# Fitting a nanobody to a SPOR domain

How can a binder grip a surface where prolines and aromatic rings lie among charged side chains and exposed backbone? The rings call for close nonpolar contact, while the polar groups need partners to replace any water they lose. This is the problem posed by a site on a SPOR domain-containing protein from a Pseudomonadota bacterium.

Target sequence, possibly a single domain of the protein: MTDTPLYIQAGAFGSEANAANLRGRLQGAGIEPIFVRRDEVDGRSLYRVRVGPIGSVAEFDRILEQLRALGIEDAQLAAN

Starting nanobody: EVQLVESGGGLVQAGGSLRLSCVASGIISSSNMMAWYRQPPGNERDWVATIYRDKTFYADSVKGRFTVSRDNAKNTLYLQMNSLEPEDTATYYCWDPDRNIWGQGTLVTVSS

Predicted starting complex, target first:
Amino acid sequence: MTDTPLYIQAGAFGSEANAANLRGRLQGAGIEPIFVRRDEVDGRSLYRVRVGPIGSVAEFDRILEQLRALGIEDAQLAAN
Amino acid sequence: EVQLVESGGGLVQAGGSLRLSCVASGIISSSNMMAWYRQPPGNERDWVATIYRDKTFYADSVKGRFTVSRDNAKNTLYLQMNSLEPEDTATYYCWDPDRNIWGQGTLVTVSS
């Protein structure tokens, strides 16, 4: 926690545009910091929408509740 | 191809200061988020600091001693490290989360 921040994956998309749309929705709801991480999995691009760094378990839980209120119920803990 | 290149590492006595730089053509000025991590010898890579727009975030172990900043005109990310301790010995990496690219690292050795 002190040197290991939490991140939340709010979604993952094969389309950069769809990832950007989710990022925009979350930013508009005040959910920040936020980034779209481009990964390559099996030769294909995957765009992961990540929230973080998150400095405490309490903040992590609060952000999960905000995501659920926006209809994002399958958000996952991520390392970065 | 875009590369991040760290520099400024070296050997310094405890209590000393160093400033690390991370340079990339064209990307730092356009990135919303940049970060510093460090990997102590024989250990996992640990988070140090993140800059996101005009906000900064720090690991508890470095708060008050380290300052992350950037100069968009120079496409350079900085880490000012003051009051260095032997436990700060590590290879320091910069990270561009949007592109998921890392630099090759710069070694900082803090001797007692």

Every complex described here is a computed model, and every outcome is a prediction rather than a measurement. Residues are numbered sequentially along each chain, not by an antibody scheme. Each round modifies the running best, initially the starting nanobody.

## Round 1: M to T at position 33

Q: Binder M33, in the CDR1 loop, rests against target P33 and F35. What happens when it becomes T?

A: The variant is far less likely to bind, by the model, and has no reliable placement. The short, branched T probably cannot reach the rings that flexible M covers. M33 stays.

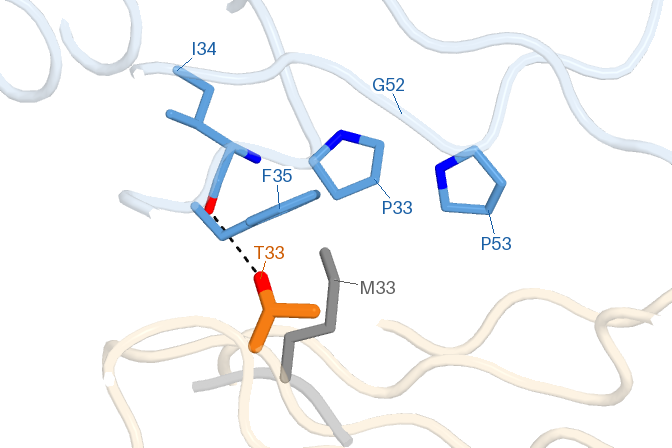
M to T at position 33, with the old side chain gray, the new one orange, and target residues, including P33 and F35, blue. In every panel, a dashed line is a polar contact in that particular model; the text counts only contacts that most of the models share.

## Round 2: N to D at position 100

Q: In CDR3, binder N100 touches target R37 and hydrogen-bonds to target D39. How does the similarly shaped but negative D fare?

A: It brings a predicted gain and joins the running best. D100 forms a salt bridge with target R37, the likely source of the benefit. Binder P97 gains a backbone hydrogen bond to that arginine, and binder S31 now meets target F35 and bonds to the backbone of target V36. Binder W95 loses contact with F35.

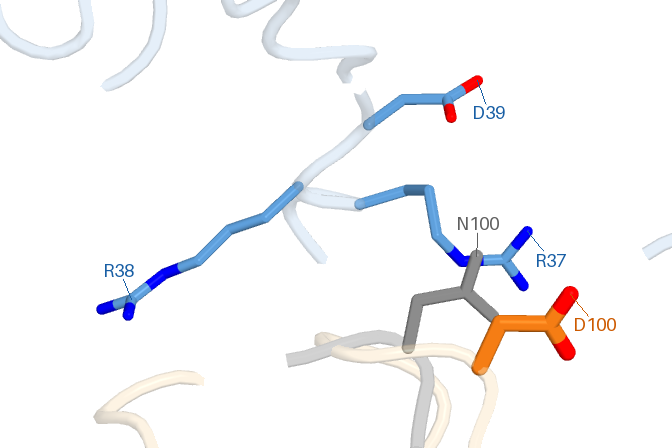
N to D at position 100, with target R37, R38 and D39.

## Round 3: D to Y at position 98, R to Y at position 99

Q: Binder D98 pairs backbone to backbone with target R38, while binder R99 holds a positive charge near that same arginine. What if both become Y?

A: A large predicted loss follows, with no dependable complex. Losing the acid or crowding the loop with rings may outweigh any relief of repulsion, but the effects cannot be separated.

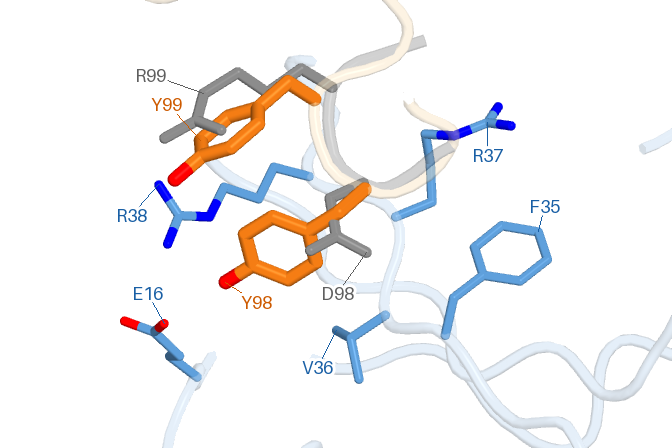
Overlay of D to Y at position 98 and R to Y at position 99, with target F35, R37 and R38.

## Round 4: M to N at position 33, Y to F at position 52

Q: Binder M33 covers target P33 and F35. Binder Y52, in CDR2, lies against target E32 and P33 and hydrogen-bonds to E32. What comes of substituting N and F, respectively?

A: By the model, binding is far less likely, and the nanobody's position is uncertain. N puts a polar amide against nonpolar rings, and F lacks a hydroxyl for hydrogen bonding. Either could be responsible.

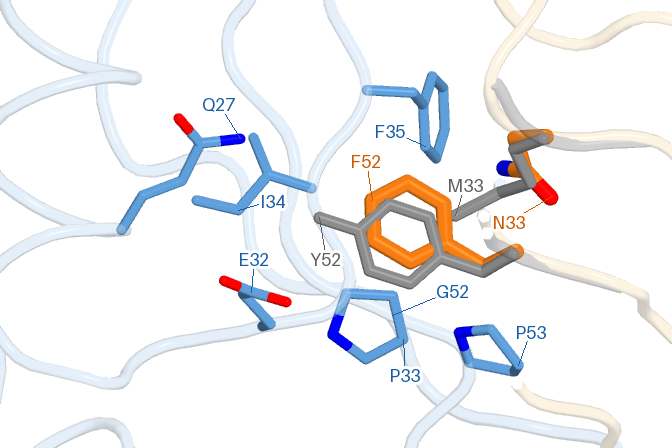
Overlay of M to N at position 33 and Y to F at position 52, with target E32, P33 and F35.

## Round 5: T to S at position 50, Y to R at position 52

Q: In CDR2, binder T50 sits against target P53, and binder Y52 against target E32 and P33. How does the design respond to S at 50 and R at 52?

A: It suffers a large predicted loss, and no convincing arrangement emerges. Although R could in principle pair with target E32, the substitutions remove a methyl group and an aromatic ring that probably suit the target's prolines.

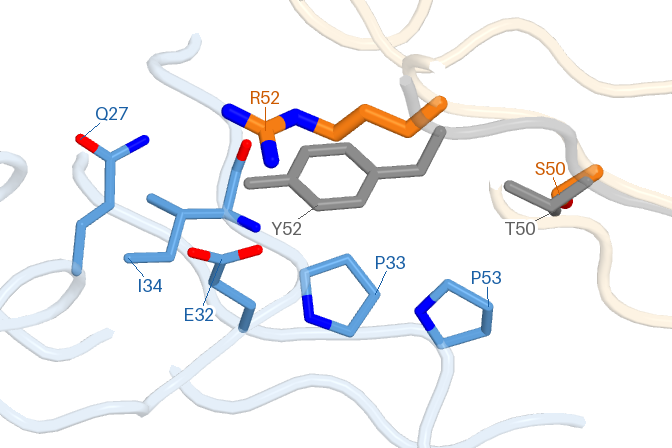
Overlay of T to S at position 50 and Y to R at position 52, with target E32, P33 and P53.

## Round 6: P to Y at position 97

Q: Binder P97, in CDR3, leans on target F35, and its backbone bonds to target R37. What does an aromatic Y do here?

A: The model makes this variant far less likely to bind. The nanobody docks differently, with Y97 against target L6 and V57. Compact, rigid P may shape CDR3 for the original site, and it is retained.

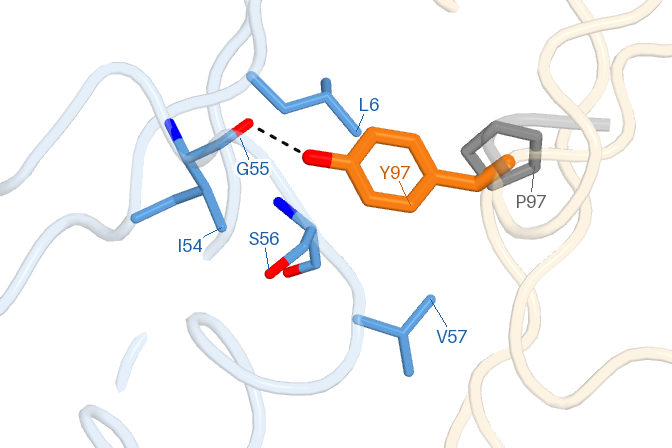
Overlay of P to Y at position 97, with target L6 and V57.

## Round 7: D to N at position 98

Q: Binder D98 bonds to target R38 through the backbone. Does changing its side chain to N matter?

A: Yes: the predicted loss is large, and the complex cannot be placed with confidence. N preserves the size of D but lacks its charge, suggesting that attraction to target R37 and R38 matters even without a direct salt bridge.

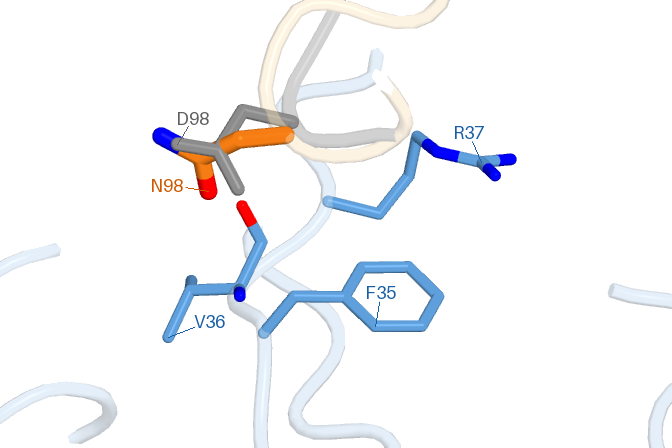
Overlay of D to N at position 98, with target F35, V36 and R37.

## Round 8: Y to W at position 58

Q: Binder Y58, in CDR2, has no consistent contact with the target. What follows from substituting the larger W?

A: The design is more likely to bind, by the model, so the running best now carries W58 and D100. The new ring only grazes target M1, which does little to explain the gain.

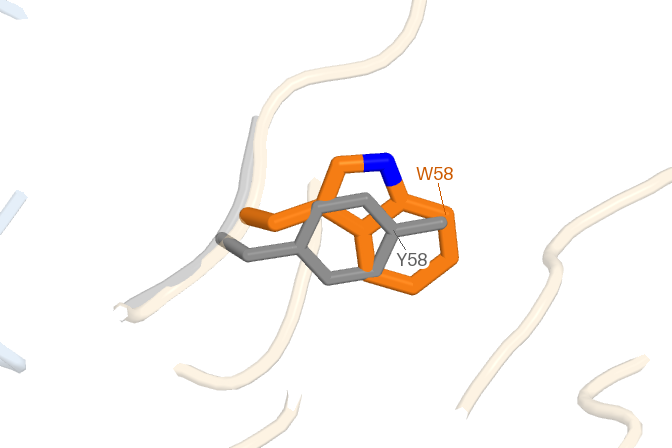
Y to W at position 58, with no target residue near enough to draw.

## Round 9: D to G at position 98

Q: Binder D98 shares a backbone hydrogen bond with target R38. What if it becomes G, which has backbone alone?

A: The result is a large predicted loss, without a trustworthy docking. G removes the negative charge and may also loosen the loop that presents this backbone to the target.

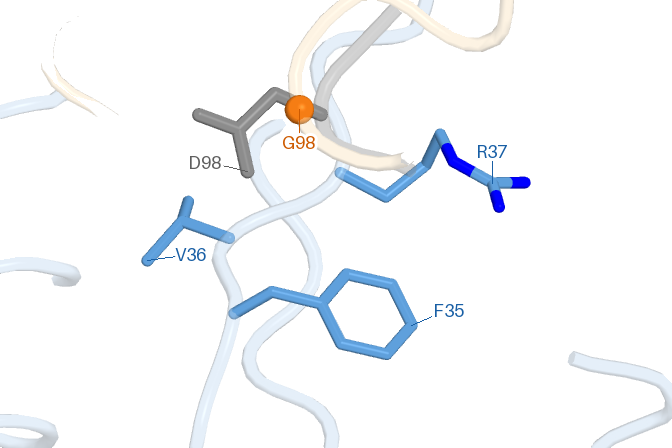
Overlay of D to G at position 98, with target F35, V36 and R37.

## Round 10: D to N at position 100

Q: Binder D100 makes a salt bridge with target R37. With binder W58 in place, what does restoring N do?

A: Binding becomes far less likely, by the model, so D100 stays. N100 still touches target R37 and bonds to target D39 again, but the salt bridge disappears, as do the contacts that binder S31 and P97 gained in round 2. Renewed contacts from binder A59 and S61 to target D3, and from binder W95 to target F35, apparently cannot compensate.

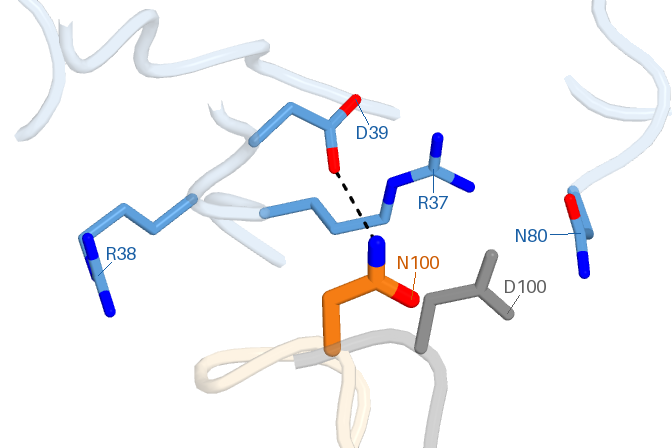
D to N at position 100, with target R37, R38 and D39.

## Round 11: T to M at position 50, Y to V at position 52

Q: Binder T50 touches target P53. Binder Y52 lies on target E32 and P33, and now hydrogen-bonds to target Q27. How do M at 50 and V at 52 compare?

A: Together they give a large predicted loss and no well-defined complex. M may crowd target P53, while V probably cannot match the reach of Y. Neither substitution is tested alone.

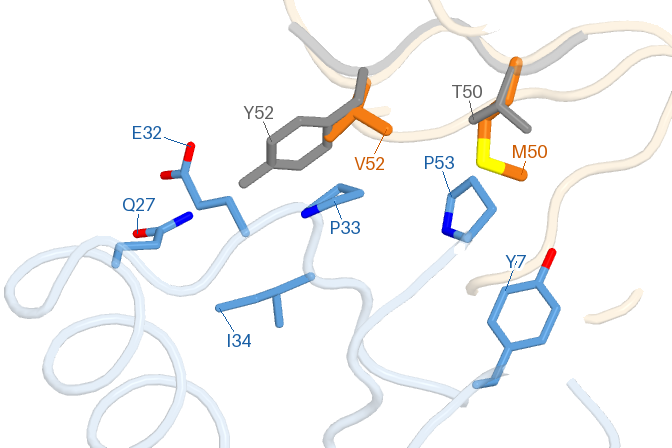
Overlay of T to M at position 50 and Y to V at position 52, with target Q27, P33 and P53.

## Round 12: Y to D at position 52

Q: Binder Y52 spans target Q27, E32 and P33. What happens when it alone changes to D?

A: This nanobody is far less likely to bind, by the model, and its placement is unresolved. D gives up the broad ring and would put a negative charge near target E32, both plausible costs.

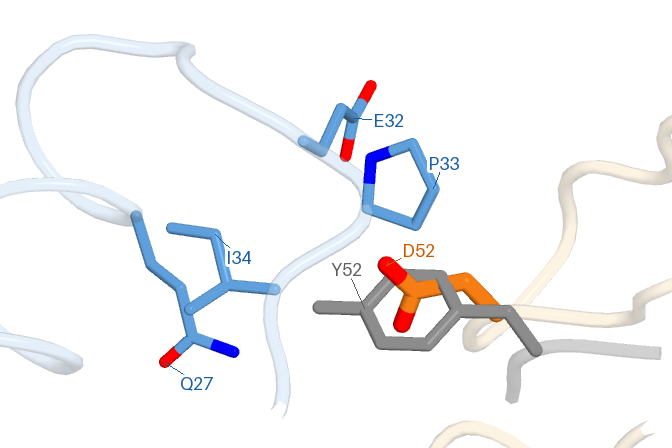
Y to D at position 52, with target Q27, E32, P33 and I34.

## Round 13: P to I at position 97

Q: Binder P97 contacts target F35 and bonds through its backbone to target R37. How does I, another nonpolar residue, perform?

A: It produces a predicted loss. As with Y, the nanobody sits differently, bringing I97 against target L6 and V57. Nonpolar character alone seems insufficient, pointing to the shape or backbone constraint of P.

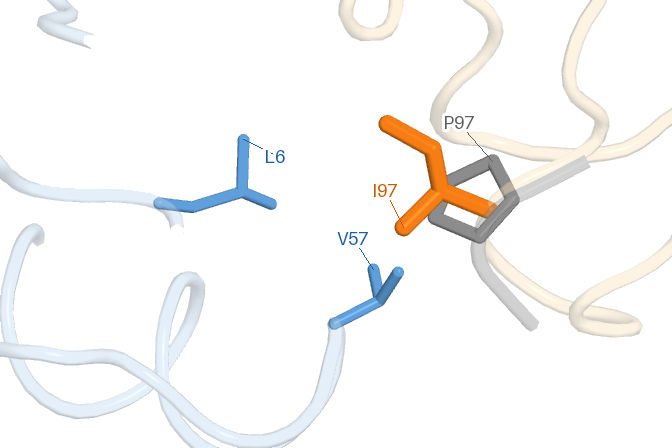
Overlay of P to I at position 97, with target L6 and V57.

## Round 14: S to L at position 29, D to E at position 98

Q: Binder S29, in CDR1, makes no lasting target contact, and binder D98 pairs with the backbone of target R38. What do L at 29 and E at 98 bring?

A: They bring a predicted gain, and both enter the running best. E98 keeps the charge and backbone bond while reaching target F35, whereas L29 still has no regular partner. Binder N32 gains a hydrogen bond to the backbone of target I34. Binder S31 lets go of target F35 and V36, and binder R53 loses its salt bridge to target E32. The longer acid is a plausible cause of the gain, but L29 could contribute indirectly.

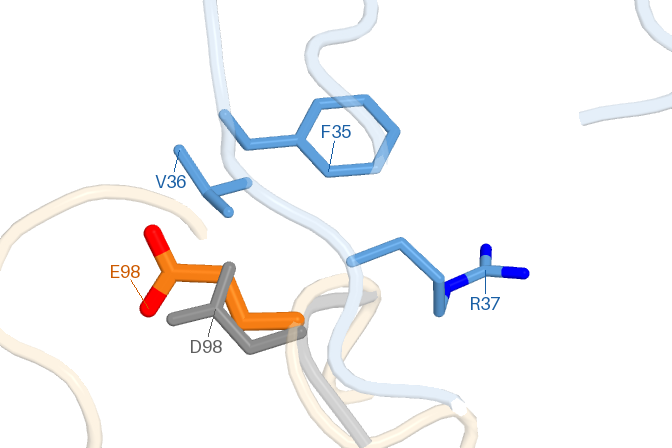
D to E at position 98, with target F35, V36 and R37.

## Round 15: Y to N at position 52, A to V at position 59

Q: Binder Y52 bonds to target Q27 and now covers target E32, P33 and I34. Binder A59, also in CDR2, brushes target M1 and T2. What if they become N and V, respectively?

A: The predicted loss is large, with no reliable docking. N can hydrogen-bond but probably cannot replace the ring's surface, though added bulk from V may also play a part.

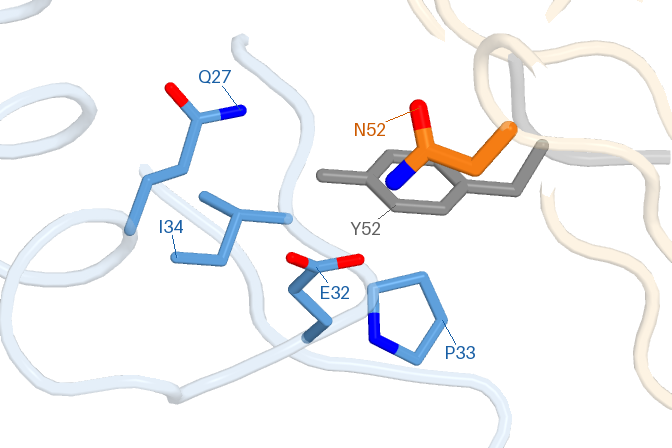
Y to N at position 52, with target Q27, E32, P33 and I34.

## Round 16: T to I at position 50

Q: Binder T50 rests on target P53. What is the effect of I, similarly branched but larger and nonpolar?

A: By the model, the variant is far less likely to bind. I50 still meets target P53, but the nanobody shifts. Binder M33 leaves target P33, binder P97 loses its bond to target R37, and binder R99 moves away from target R38. Extra bulk or the missing hydroxyl may disturb the alignment.

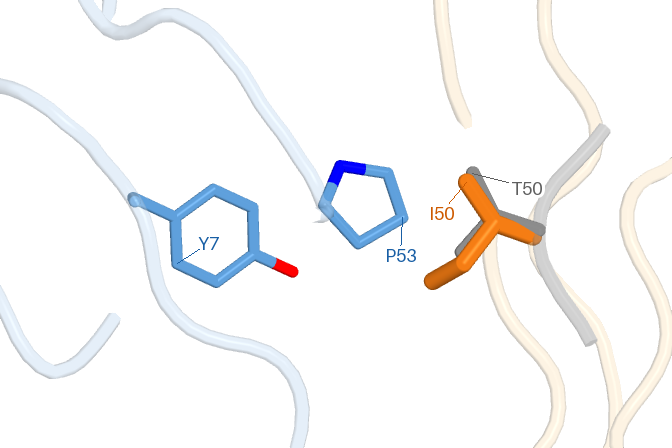
T to I at position 50, with target Y7 and P53.

## Round 17: R to L at position 99

Q: Binder R99 lies near target R38, and both are positive. What does a neutral L change?

A: The predicted likelihood of binding is about the same, and the running best keeps R99. L99 makes only glancing contact with target R38, and the repulsion it removes was presumably minor.

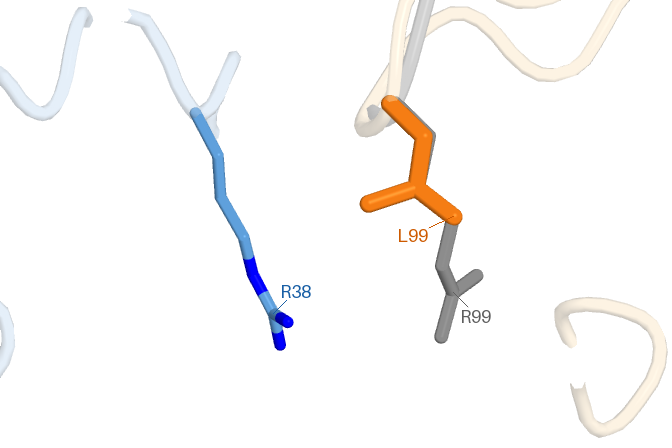
R to L at position 99, with target R38.

## Round 18: E to Q at position 98

Q: Binder E98 touches target F35 and pairs with the backbone of target R38. How does its amide counterpart, Q, fare?

A: It incurs a large predicted loss and leaves the complex uncertain. This echoes D to N: at either length, neutralizing the acid is costly, which supports a role for charge. E98 stays.

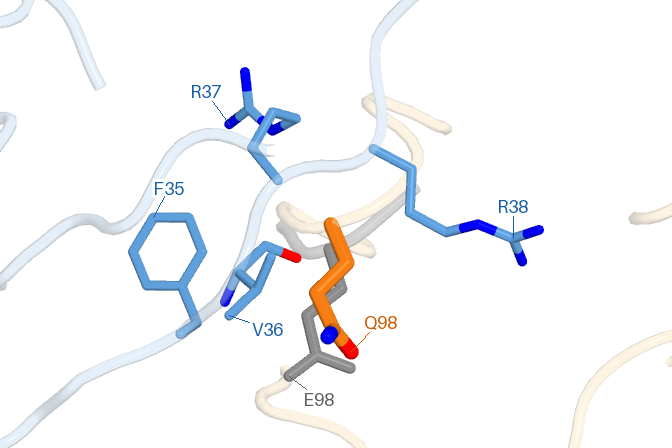
Overlay of E to Q at position 98, with target F35, R37 and R38.

## Round 19: T to W at position 50

Q: Binder T50 contacts target P53, and aromatic rings often stack on proline. What happens with W?

A: Binding is far less likely, by the model, and no credible placement appears. Taken with the shift caused by I, this suggests that the space beside target P53 is tight.

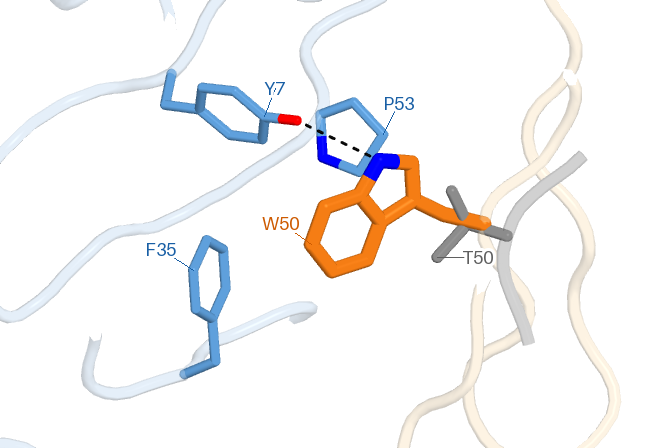
Overlay of T to W at position 50, with target Y7, F35 and P53.

## The resulting design

The overall best is the design from round 14: EVQLVESGGGLVQAGGSLRLSCVASGIILSSNMMAWYRQPPGNERDWVATIYRDKTFWADSVKGRFTVSRDNAKNTLYLQMNSLEPEDTATYYCWDPERDIWGQGTLVTVSS

It carries S to L at position 29, Y to W at position 58, D to E at position 98 and N to D at position 100. Together they give a large predicted gain over the start, with a confidently modelled interface.

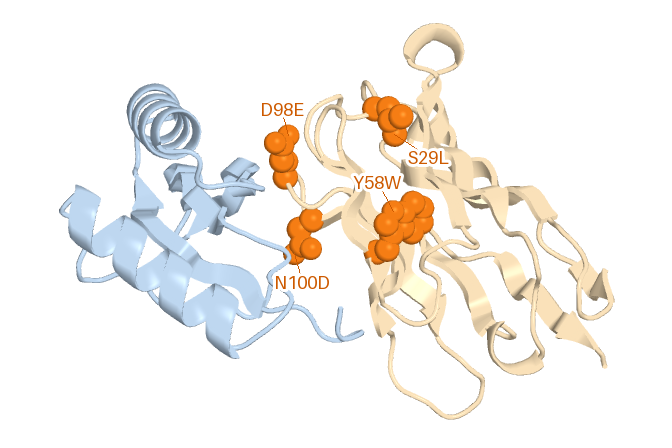
The whole final complex, with the target pale blue, the binder pale orange and side chains that differ from the start as orange spheres.

## What this target wants

Near target R37 and R38, the predictions favor acidic binder residues: D100 for a salt bridge, and E or D at 98. Against target P33, F35 and P53, they favor a close fit from the binder's flexible M33, small T50, aromatic Y52 and rigid P97. They also prefer binder W58, for reasons the contacts leave unclear.

Other modelled supports are untested by substitution. Binder Y37 bonds to target Y7, binder W47 meets target D3, P5 and P53, binder D60 pairs with target M1, and binder W95 touches target N80.

On the binder, the predictions argue against neutralizing 98 or 100, enlarging 50, replacing P97, putting a short polar residue at 33 or giving up the ring at 52. Removing the positive charge at 99 makes little predicted difference.